# Mutating an antibody Fv against a glycerol operon regulatory protein

The target is a glycerol operon regulatory protein from Micrococcaceae, possibly just one domain of it. The antibody sits on a mostly helical site, bordered by a loop and strands, that mixes arginines with small polar and hydrophobic side chains.

Target: MTEPRRSSVQSVERALALIEVVASRGGAATLSELSSVTDLPAATVHRLLRTLITSGYLVQMQDRRYGLSDKLVPIGDAAARRNRL

Starting Fv: VH: EVQLVESGGGLVQPGGSLRLSCVASGLTFDGYVVSWVRQAPGKGLEWVSAIIDDADVIYYSDSVKGRFTISRDSSMNTLYLQMDSLRVEDTAVYFCARGGDDDVGDDGDGTDAFAYWGQGTLVTVSS VL: QSVVTQPPSVSAAPGQKVTISCSGGSFSNPYYDVSWYQQLPGTAPKLLIYDDNKRPSGIPDRFSGSKSGTSATLDITGLQTGDEADYYCGTAKGSTLSWVFGGGTKLTVL

Modelled complex:
Amino acid sequence: MTEPRRSSVQSVERALALIEVVASRGGAATLSELSSVTDLPAATVHRLLRTLITSGYLVQMQDRRYGLSDKLVPIGDAAARRNRL
Amino acid sequence: EVQLVESGGGLVQPGGSLRLSCVASGLTFDGYVVSWVRQAPGKGLEWVSAIIDDADVIYYSDSVKGRFTISRDSSMNTLYLQMDSLRVEDTAVYFCARGGDDDVGDDGDGTDAFAYWGQGTLVTVSS
Amino acid sequence: QSVVTQPPSVSAAPGQKVTISCSGGSFSNPYYDVSWYQQLPGTAPKLLIYDDNKRPSGIPDRFSGSKSGTSATLDITGLQTGDEADYYCGTAKGSTLSWVFGGGTKLTVL
Repeated sequence: MTEPRRSSVQSVERALALIEVVASRGGAATLSELSSVTDLPAATVHRLLRTLITSGYLVQMQDRRYGLSDKLVPIGDAAARRNRL
Repeated sequence: EVQLVESGGGLVQPGGSLRLSCVASGLTFDGYVVSWVRQAPGKGLEWVSAIIDDADVIYYSDSVKGRFTISRDSSMNTLYLQMDSLRVEDTAVYFCARGGDDDVGDDGDGTDAFAYWGQGTLVTVSS
Repeated sequence: QSVVTQPPSVSAAPGQKVTISCSGGSFSNPYYDVSWYQQLPGTAPKLLIYDDNKRPSGIPDRFSGSKSGTSATLDITGLQTGDEADYYCGTAKGSTLSWVFGGGTKLTVL
């Protein structure tokens, strides 16, 4: 059936979308850029970014931009190896 | 115990200035959206301004933009509102409010909603 | 900018149910959650409902919220005289930190 909007499924989709937007913008983005591109309230994006940082998937850079963490490198390498079968 | 305590309200003439403070105890402002919300006598709630300190993000309502300045002092766990060029229509109780986190509900996701409120400080602008 | 509209007053007898409505164009966007606040006379607002229909810890289940289309509602069942208060709905405004509240609804328990 249709996916309920109010579940933690939505939060996962939003968090993954943020990682993808950061990647598409050269590996770093500001809060304002991320909220504008995703059309989400800035407070919502900020809470998701905090979770992504505490989970180790993003880092906050000294210029306050949000960047991809090096944790993503081995994850991507593992995915690439499996696909070459 | 969790408390937000506003201070700095008072009587001022039109064109004057006031600086409001809000001190948090039992919770931190660091890493949260912190806002000023006002309520004119007998009227509803009006959002005024908000700040996320760690993201260098500040917003103002159109009614106060250019006259009010929101700021933070993280060493004192304090929120400020500098109010300049005050008008009679700025007369209100000014509340300090903070967004929620996993401490608001059972699901741990947090919320944009104003989970914590101070008791307010009255600003009266009149001749 | 966005307008959020509430009726100015509602009333019901003790023990009854009341529904307070709130309408706003942004409510049809599933990422713009509605929250509700109770303000007892002479006090600060208190968060009553967040994320359209969730209750903070300590809020009894006789308070419930819902959102459909451009409309949100707060239902209060088993009305008590202590529920006389002003009730506000609110939501984020745009992709900023801006916020908008409804004009408030005064609940009278007769």

Numbering is sequential along each chain, not an antibody scheme. Antibody residues are marked heavy or light, and unmarked residues are the target's. The structures are models, so every effect on binding is a prediction rather than a measurement. Each trial is compared with the incumbent, the best design so far.

## 1. Light P30Y/T96V

This pair scores below the starting design. Light P30, in CDR-L1, only grazes R14, while light T96, in CDR-L3, makes a backbone-to-backbone hydrogen bond with A42. The mutant has no reliable pose, and this trial cannot apportion the loss.

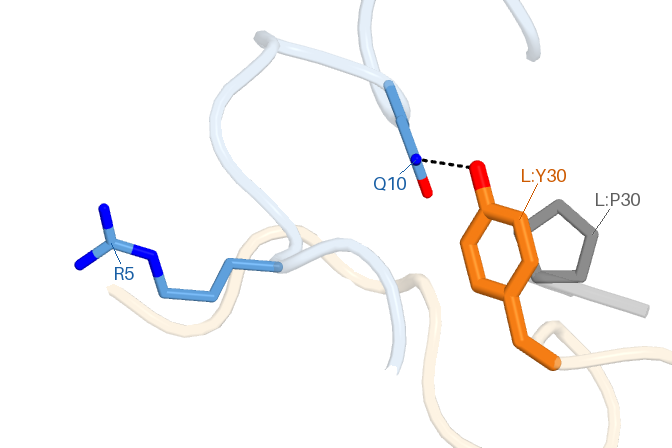
Light P30Y near target R5 and Q10, with the old side chain gray, the new one orange and target residues blue. In every panel, a dashed line is a polar contact in that particular model; only those that persist from model to model count as bonds in the text.

## 2. Heavy D56N and light D33G

The predicted effect is about nil. In CDR-H2, heavy N56 still lies against R64 but gives up the aspartate's salt bridge, which suggests that charge is dispensable. Light position 33 has no steady contact either way. A few contacts from heavy Y32 and heavy D112 also lapse. The incumbent stays.

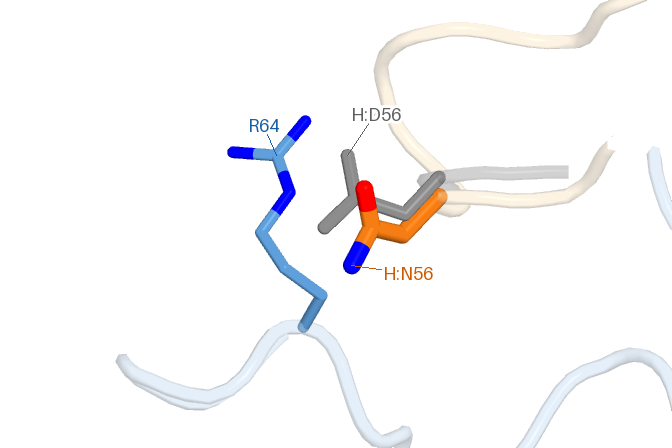
Heavy D56N beside target R64.

## 3. Light T96V

Alone, this mutation is inferior by the score, so it could account for the loss in trial 1. Valine swaps threonine's hydroxyl for a methyl, and the pose becomes uncertain. The original bond to A42 uses only backbone atoms, so the contacts don't explain the sensitivity.

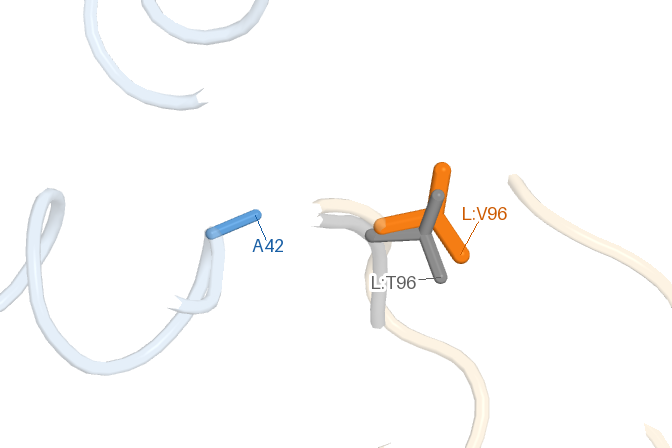
Light T96V beside target A42.

## 4. Light D33E

The mutant scores level with the incumbent and is not kept. Neither acid holds a steady contact, consistent with a tolerant CDR-L1 position. Elsewhere, R50 gains a salt bridge from heavy D102 and loses its packing with heavy Y32.

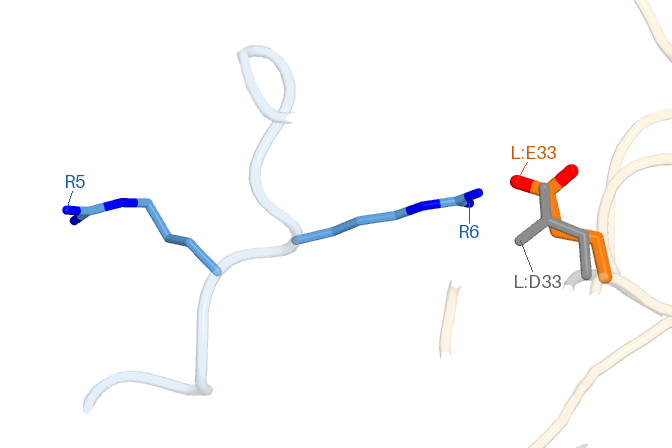
Light D33E near target R5 and R6.

## 5. Light L97V

This mutation is predicted to diminish binding. Light L97, in CDR-L3, rests on A42 and A43, and with valine the Fv cannot be placed confidently. Alanines offer little to grip, so leucine's extra reach may be needed.

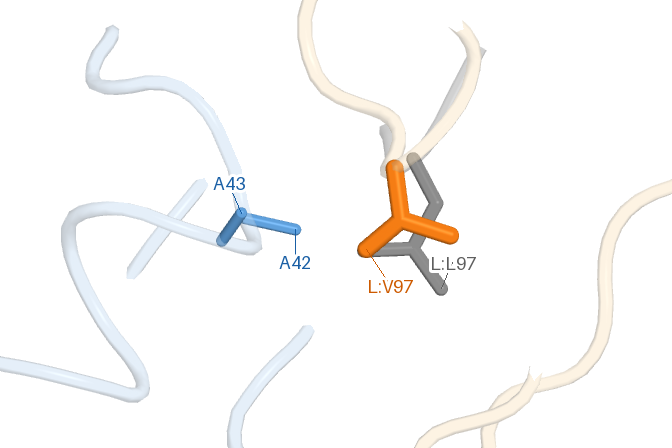
Light L97V beside target A42 and A43.

## 6. Heavy G100D

Predicted binding is essentially unchanged. An acid near R47 looks attractive, but this CDR-H3 position only brushes the arginine as either glycine or aspartate. Heavy D101 picks up packing on R47, while heavy Y32 loses R50. The incumbent remains.

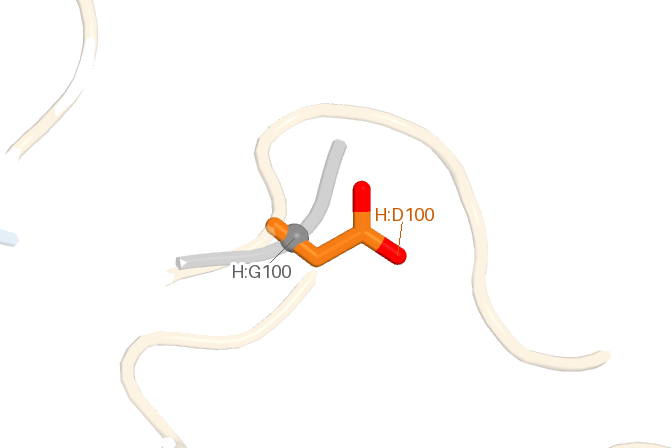
Heavy G100D, with no target residue close enough to draw.

## 7. Light S95Y

The predicted effect is negative. Light S95, in CDR-L3, sits against S35 and shares a hydrogen bond with it involving backbone. Tyrosine leaves no dependable pose, plausibly because the ring is too large for this close approach.

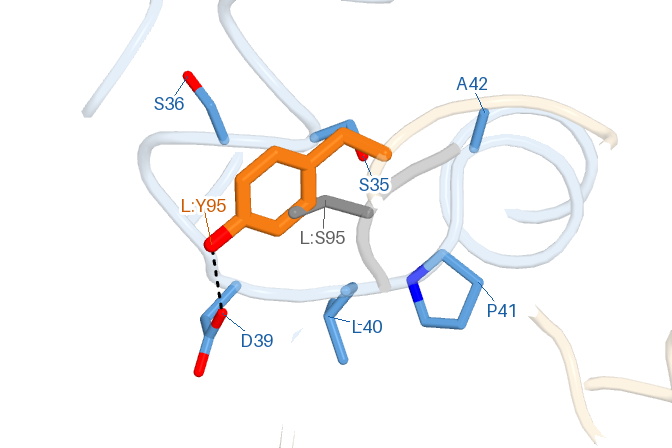
Light S95Y with target S35, S36 and D39 through A42.

## 8. Heavy A55Y and light L97E

Together these score far below the incumbent. Heavy A55, in CDR-H2, packs against L31, and light L97 covers the two alanines. The mutant's pose is unresolved. Crowding at L31 or a charge on a nonpolar patch could each be responsible.

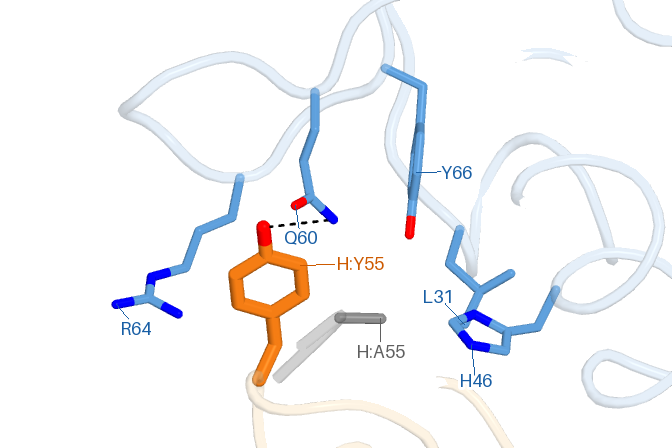
Heavy A55Y among target L31, H46, Q60, R64 and Y66.

## 9. Heavy Y32E/G99R

This pair is predicted to boost binding greatly and becomes the incumbent. In CDR-H1, heavy E32 replaces tyrosine's packing on R50 with a salt bridge. In CDR-H3, heavy G99 had no steady contact, whereas arginine reaches in to hydrogen bond with H46 and the backbone of A43.

That puts a positive charge close to R47 and R50. Nearby acids may offset the repulsion, including heavy D102, which now also pairs with R50. Neither mutation is tested alone, so the gain belongs to the pair.

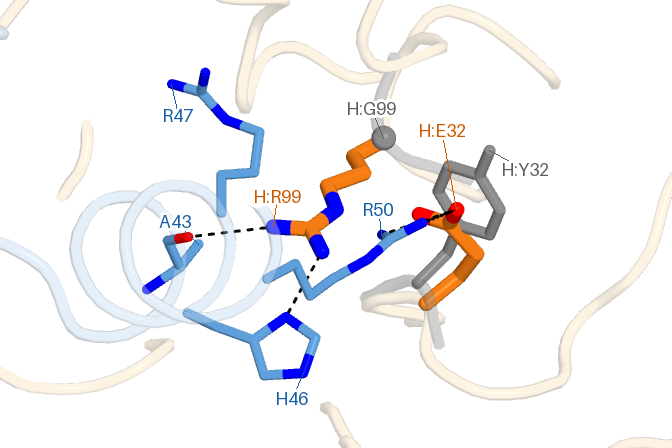
Heavy G99R and Y32E with target A43, H46, R47 and R50.

## 10. Heavy V33I and light L97F

The result is far inferior by the score. Heavy V33, in CDR-H1, and light L97 both pack on A43, and enlarging them together leaves no trustworthy pose. The space around the alanines may be tight, though either mutation could be the cause.

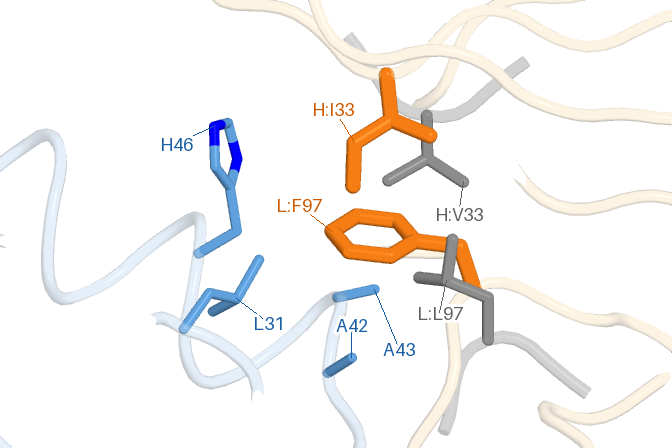
Light L97F and heavy V33I with target L31, A42, A43 and H46.

## 11. Heavy A55F/G110R

The predicted effect is strongly negative, and the pose is again uncertain. A second aromatic replaces the alanine against L31, hinting at limited room. However, heavy G110 in CDR-H3 skims R47, where an arginine could bring repulsion or restrict the loop.

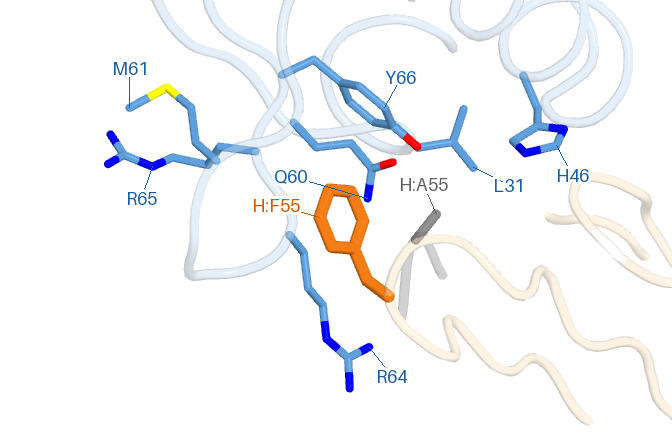
Heavy A55F with target L31, H46, Q60, M61 and R64 through Y66.

## 12. Heavy G31D

This mutation scores above the incumbent and is carried forward. The CDR-H1 glycine had a backbone hydrogen bond to R50. Aspartate instead packs on R50 and hydrogen bonds to H46, while heavy D54 loses its own bond to that histidine. A short acid probably suits this basic patch.

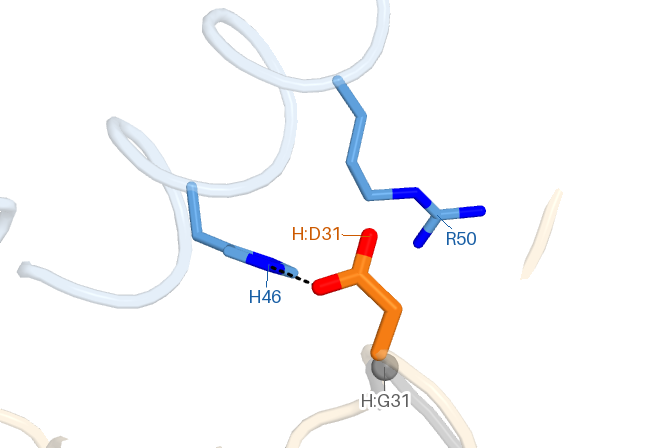
Heavy G31D beside target H46 and R50.

## 13. Heavy V33L and light Y32D

Binding is predicted to diminish sharply. Heavy L33 hardly meets A43, where valine packed, and light D32 in CDR-L1 hardly meets P41, where tyrosine packed. Contacts with Q60, R64 and D39 also disappear. Leucine's different branching may fit poorly, and aspartate lacks a ring to lay against proline, but the effects are not separated.

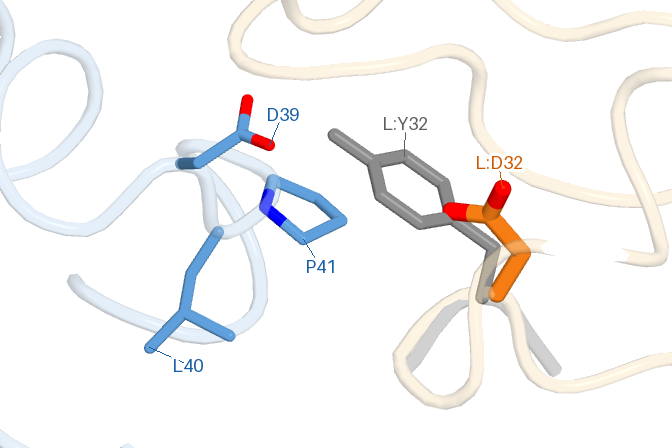
Light Y32D with target D39, L40 and P41.

## 14. Heavy R99K and light T96V

This combination scores far below the incumbent, with no credible pose. Lysine keeps the charge but lacks the broad guanidinium group, so it may struggle to bond both A43 and H46. Since light T96V is unfavorable alone, the lysine's share is unknown.

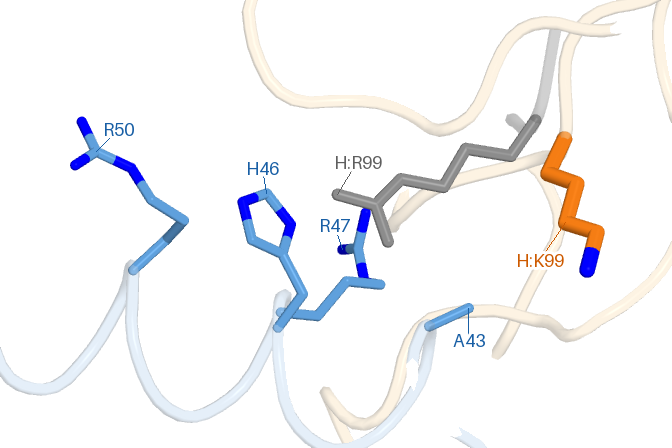
Heavy R99K with target A43, H46, R47 and R50.

## 15. Heavy D31F and light T96M

The predicted effect is a large negative one. Heavy F31 still packs on R50 but cannot hydrogen bond to H46, which returns to heavy D54. Light M96 loses the backbone bond and only glances off A42. The heavy E32 salt bridge to R50 and the heavy D109 bond to R47 go too. Polar anchors are lost on both chains, and either mutation may contribute.

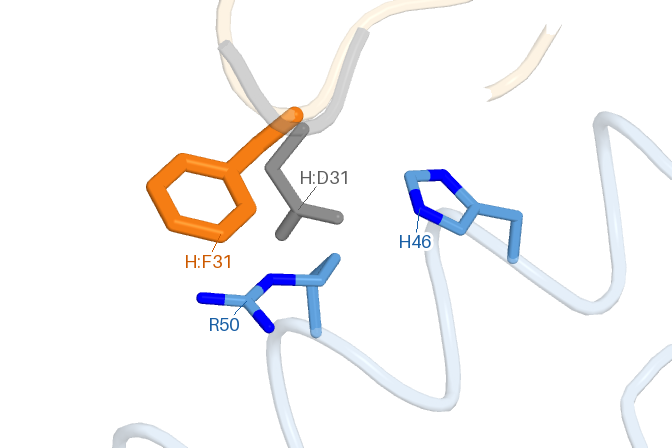
Heavy D31F beside target H46 and R50.

## 16. Heavy R99M/T111Y

By the score, this pair is much inferior. Heavy M99 packs on A43 but makes neither of arginine's hydrogen bonds, and H46 switches from heavy D31 to heavy D54. Heavy position 111, in CDR-H3, stays marginal to R47. Removing the like charge does not rescue the design, which suggests arginine's bonds outweigh its repulsion, although the tyrosine may also cost something.

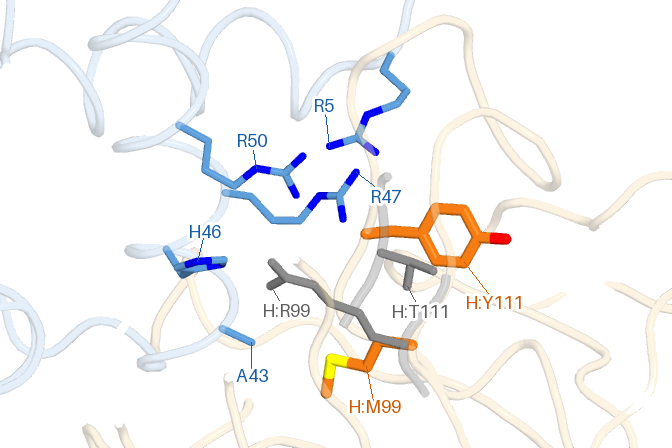
Heavy R99M and T111Y with target R5, A43, H46, R47 and R50.

## 17. Light Y31N/S95T

These mutations are predicted to boost binding and give a new incumbent. In CDR-L1, light Y31 packed on Q10, R14 and L40. Asparagine keeps L40 and forms hydrogen bonds to R14 and the backbone of D39.

Light T95 retains serine's contacts with S35 and D39, adds packing on S36 and L40, and makes a backbone-to-backbone bond with A42. One extra methyl seems to fit where a tyrosine ring did not. Both positions gain interactions, and neither can take sole credit.

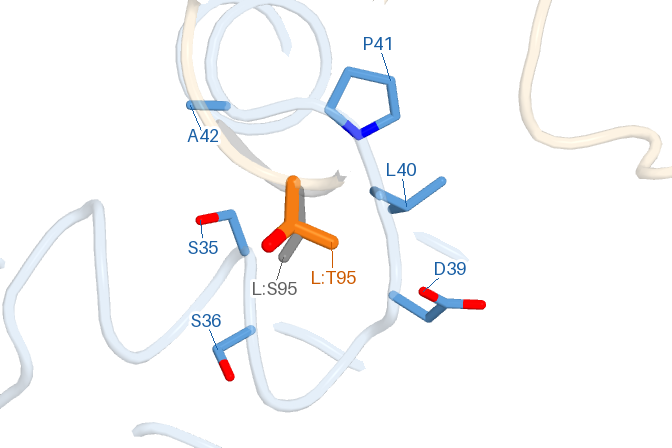
Light S95T with target S35, S36 and D39 through A42.

## The resulting design

The best design carries heavy G31D/Y32E/G99R and light Y31N/S95T. It scores far above the start and has a confidently modeled interface.

Final Fv: VH: EVQLVESGGGLVQPGGSLRLSCVASGLTFDDEVVSWVRQAPGKGLEWVSAIIDDADVIYYSDSVKGRFTISRDSSMNTLYLQMDSLRVEDTAVYFCARRGDDDVGDDGDGTDAFAYWGQGTLVTVSS VL: QSVVTQPPSVSAAPGQKVTISCSGGSFSNPNYDVSWYQQLPGTAPKLLIYDDNKRPSGIPDRFSGSKSGTSATLDITGLQTGDEADYYCGTAKGTTLSWVFGGGTKLTVL

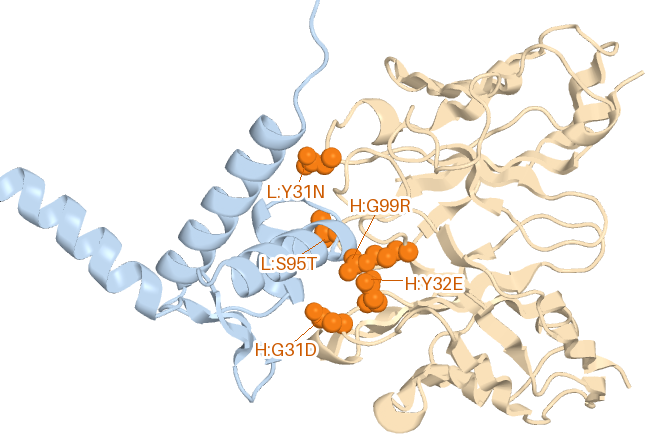
The whole final complex, with the target pale blue, the binder pale orange and side chains that differ from the start as orange spheres.

## What this target wants

Around H46, R47 and R50, the predictions favor well-placed polar groups: acids at heavy 31 and 32, and arginine at heavy 99 bonding to H46 and the A43 backbone. Heavy D112 holds T44 and R47 but is never mutated. Charge alone seems insufficient, since an acid at heavy 100 changes little.

On the nonpolar stretch from P41 to A43, they favor keeping heavy V33, light Y32 and light L97. Heavy A55 is best left small against L31. The evidence is firmest for light L97, as the others change only in pairs.

Along S35 to A42 and at R14, they favor compact polar residues: asparagine at light 31 and threonine at light 95 and 96.

The changes to avoid are aromatics at light 95 or heavy 55, resizing the side chains over A42 and A43, and replacing the polar residues at light 96, heavy 31 or heavy 99 with hydrophobic ones. Light 33 and the charge at heavy 56 appear more forgiving.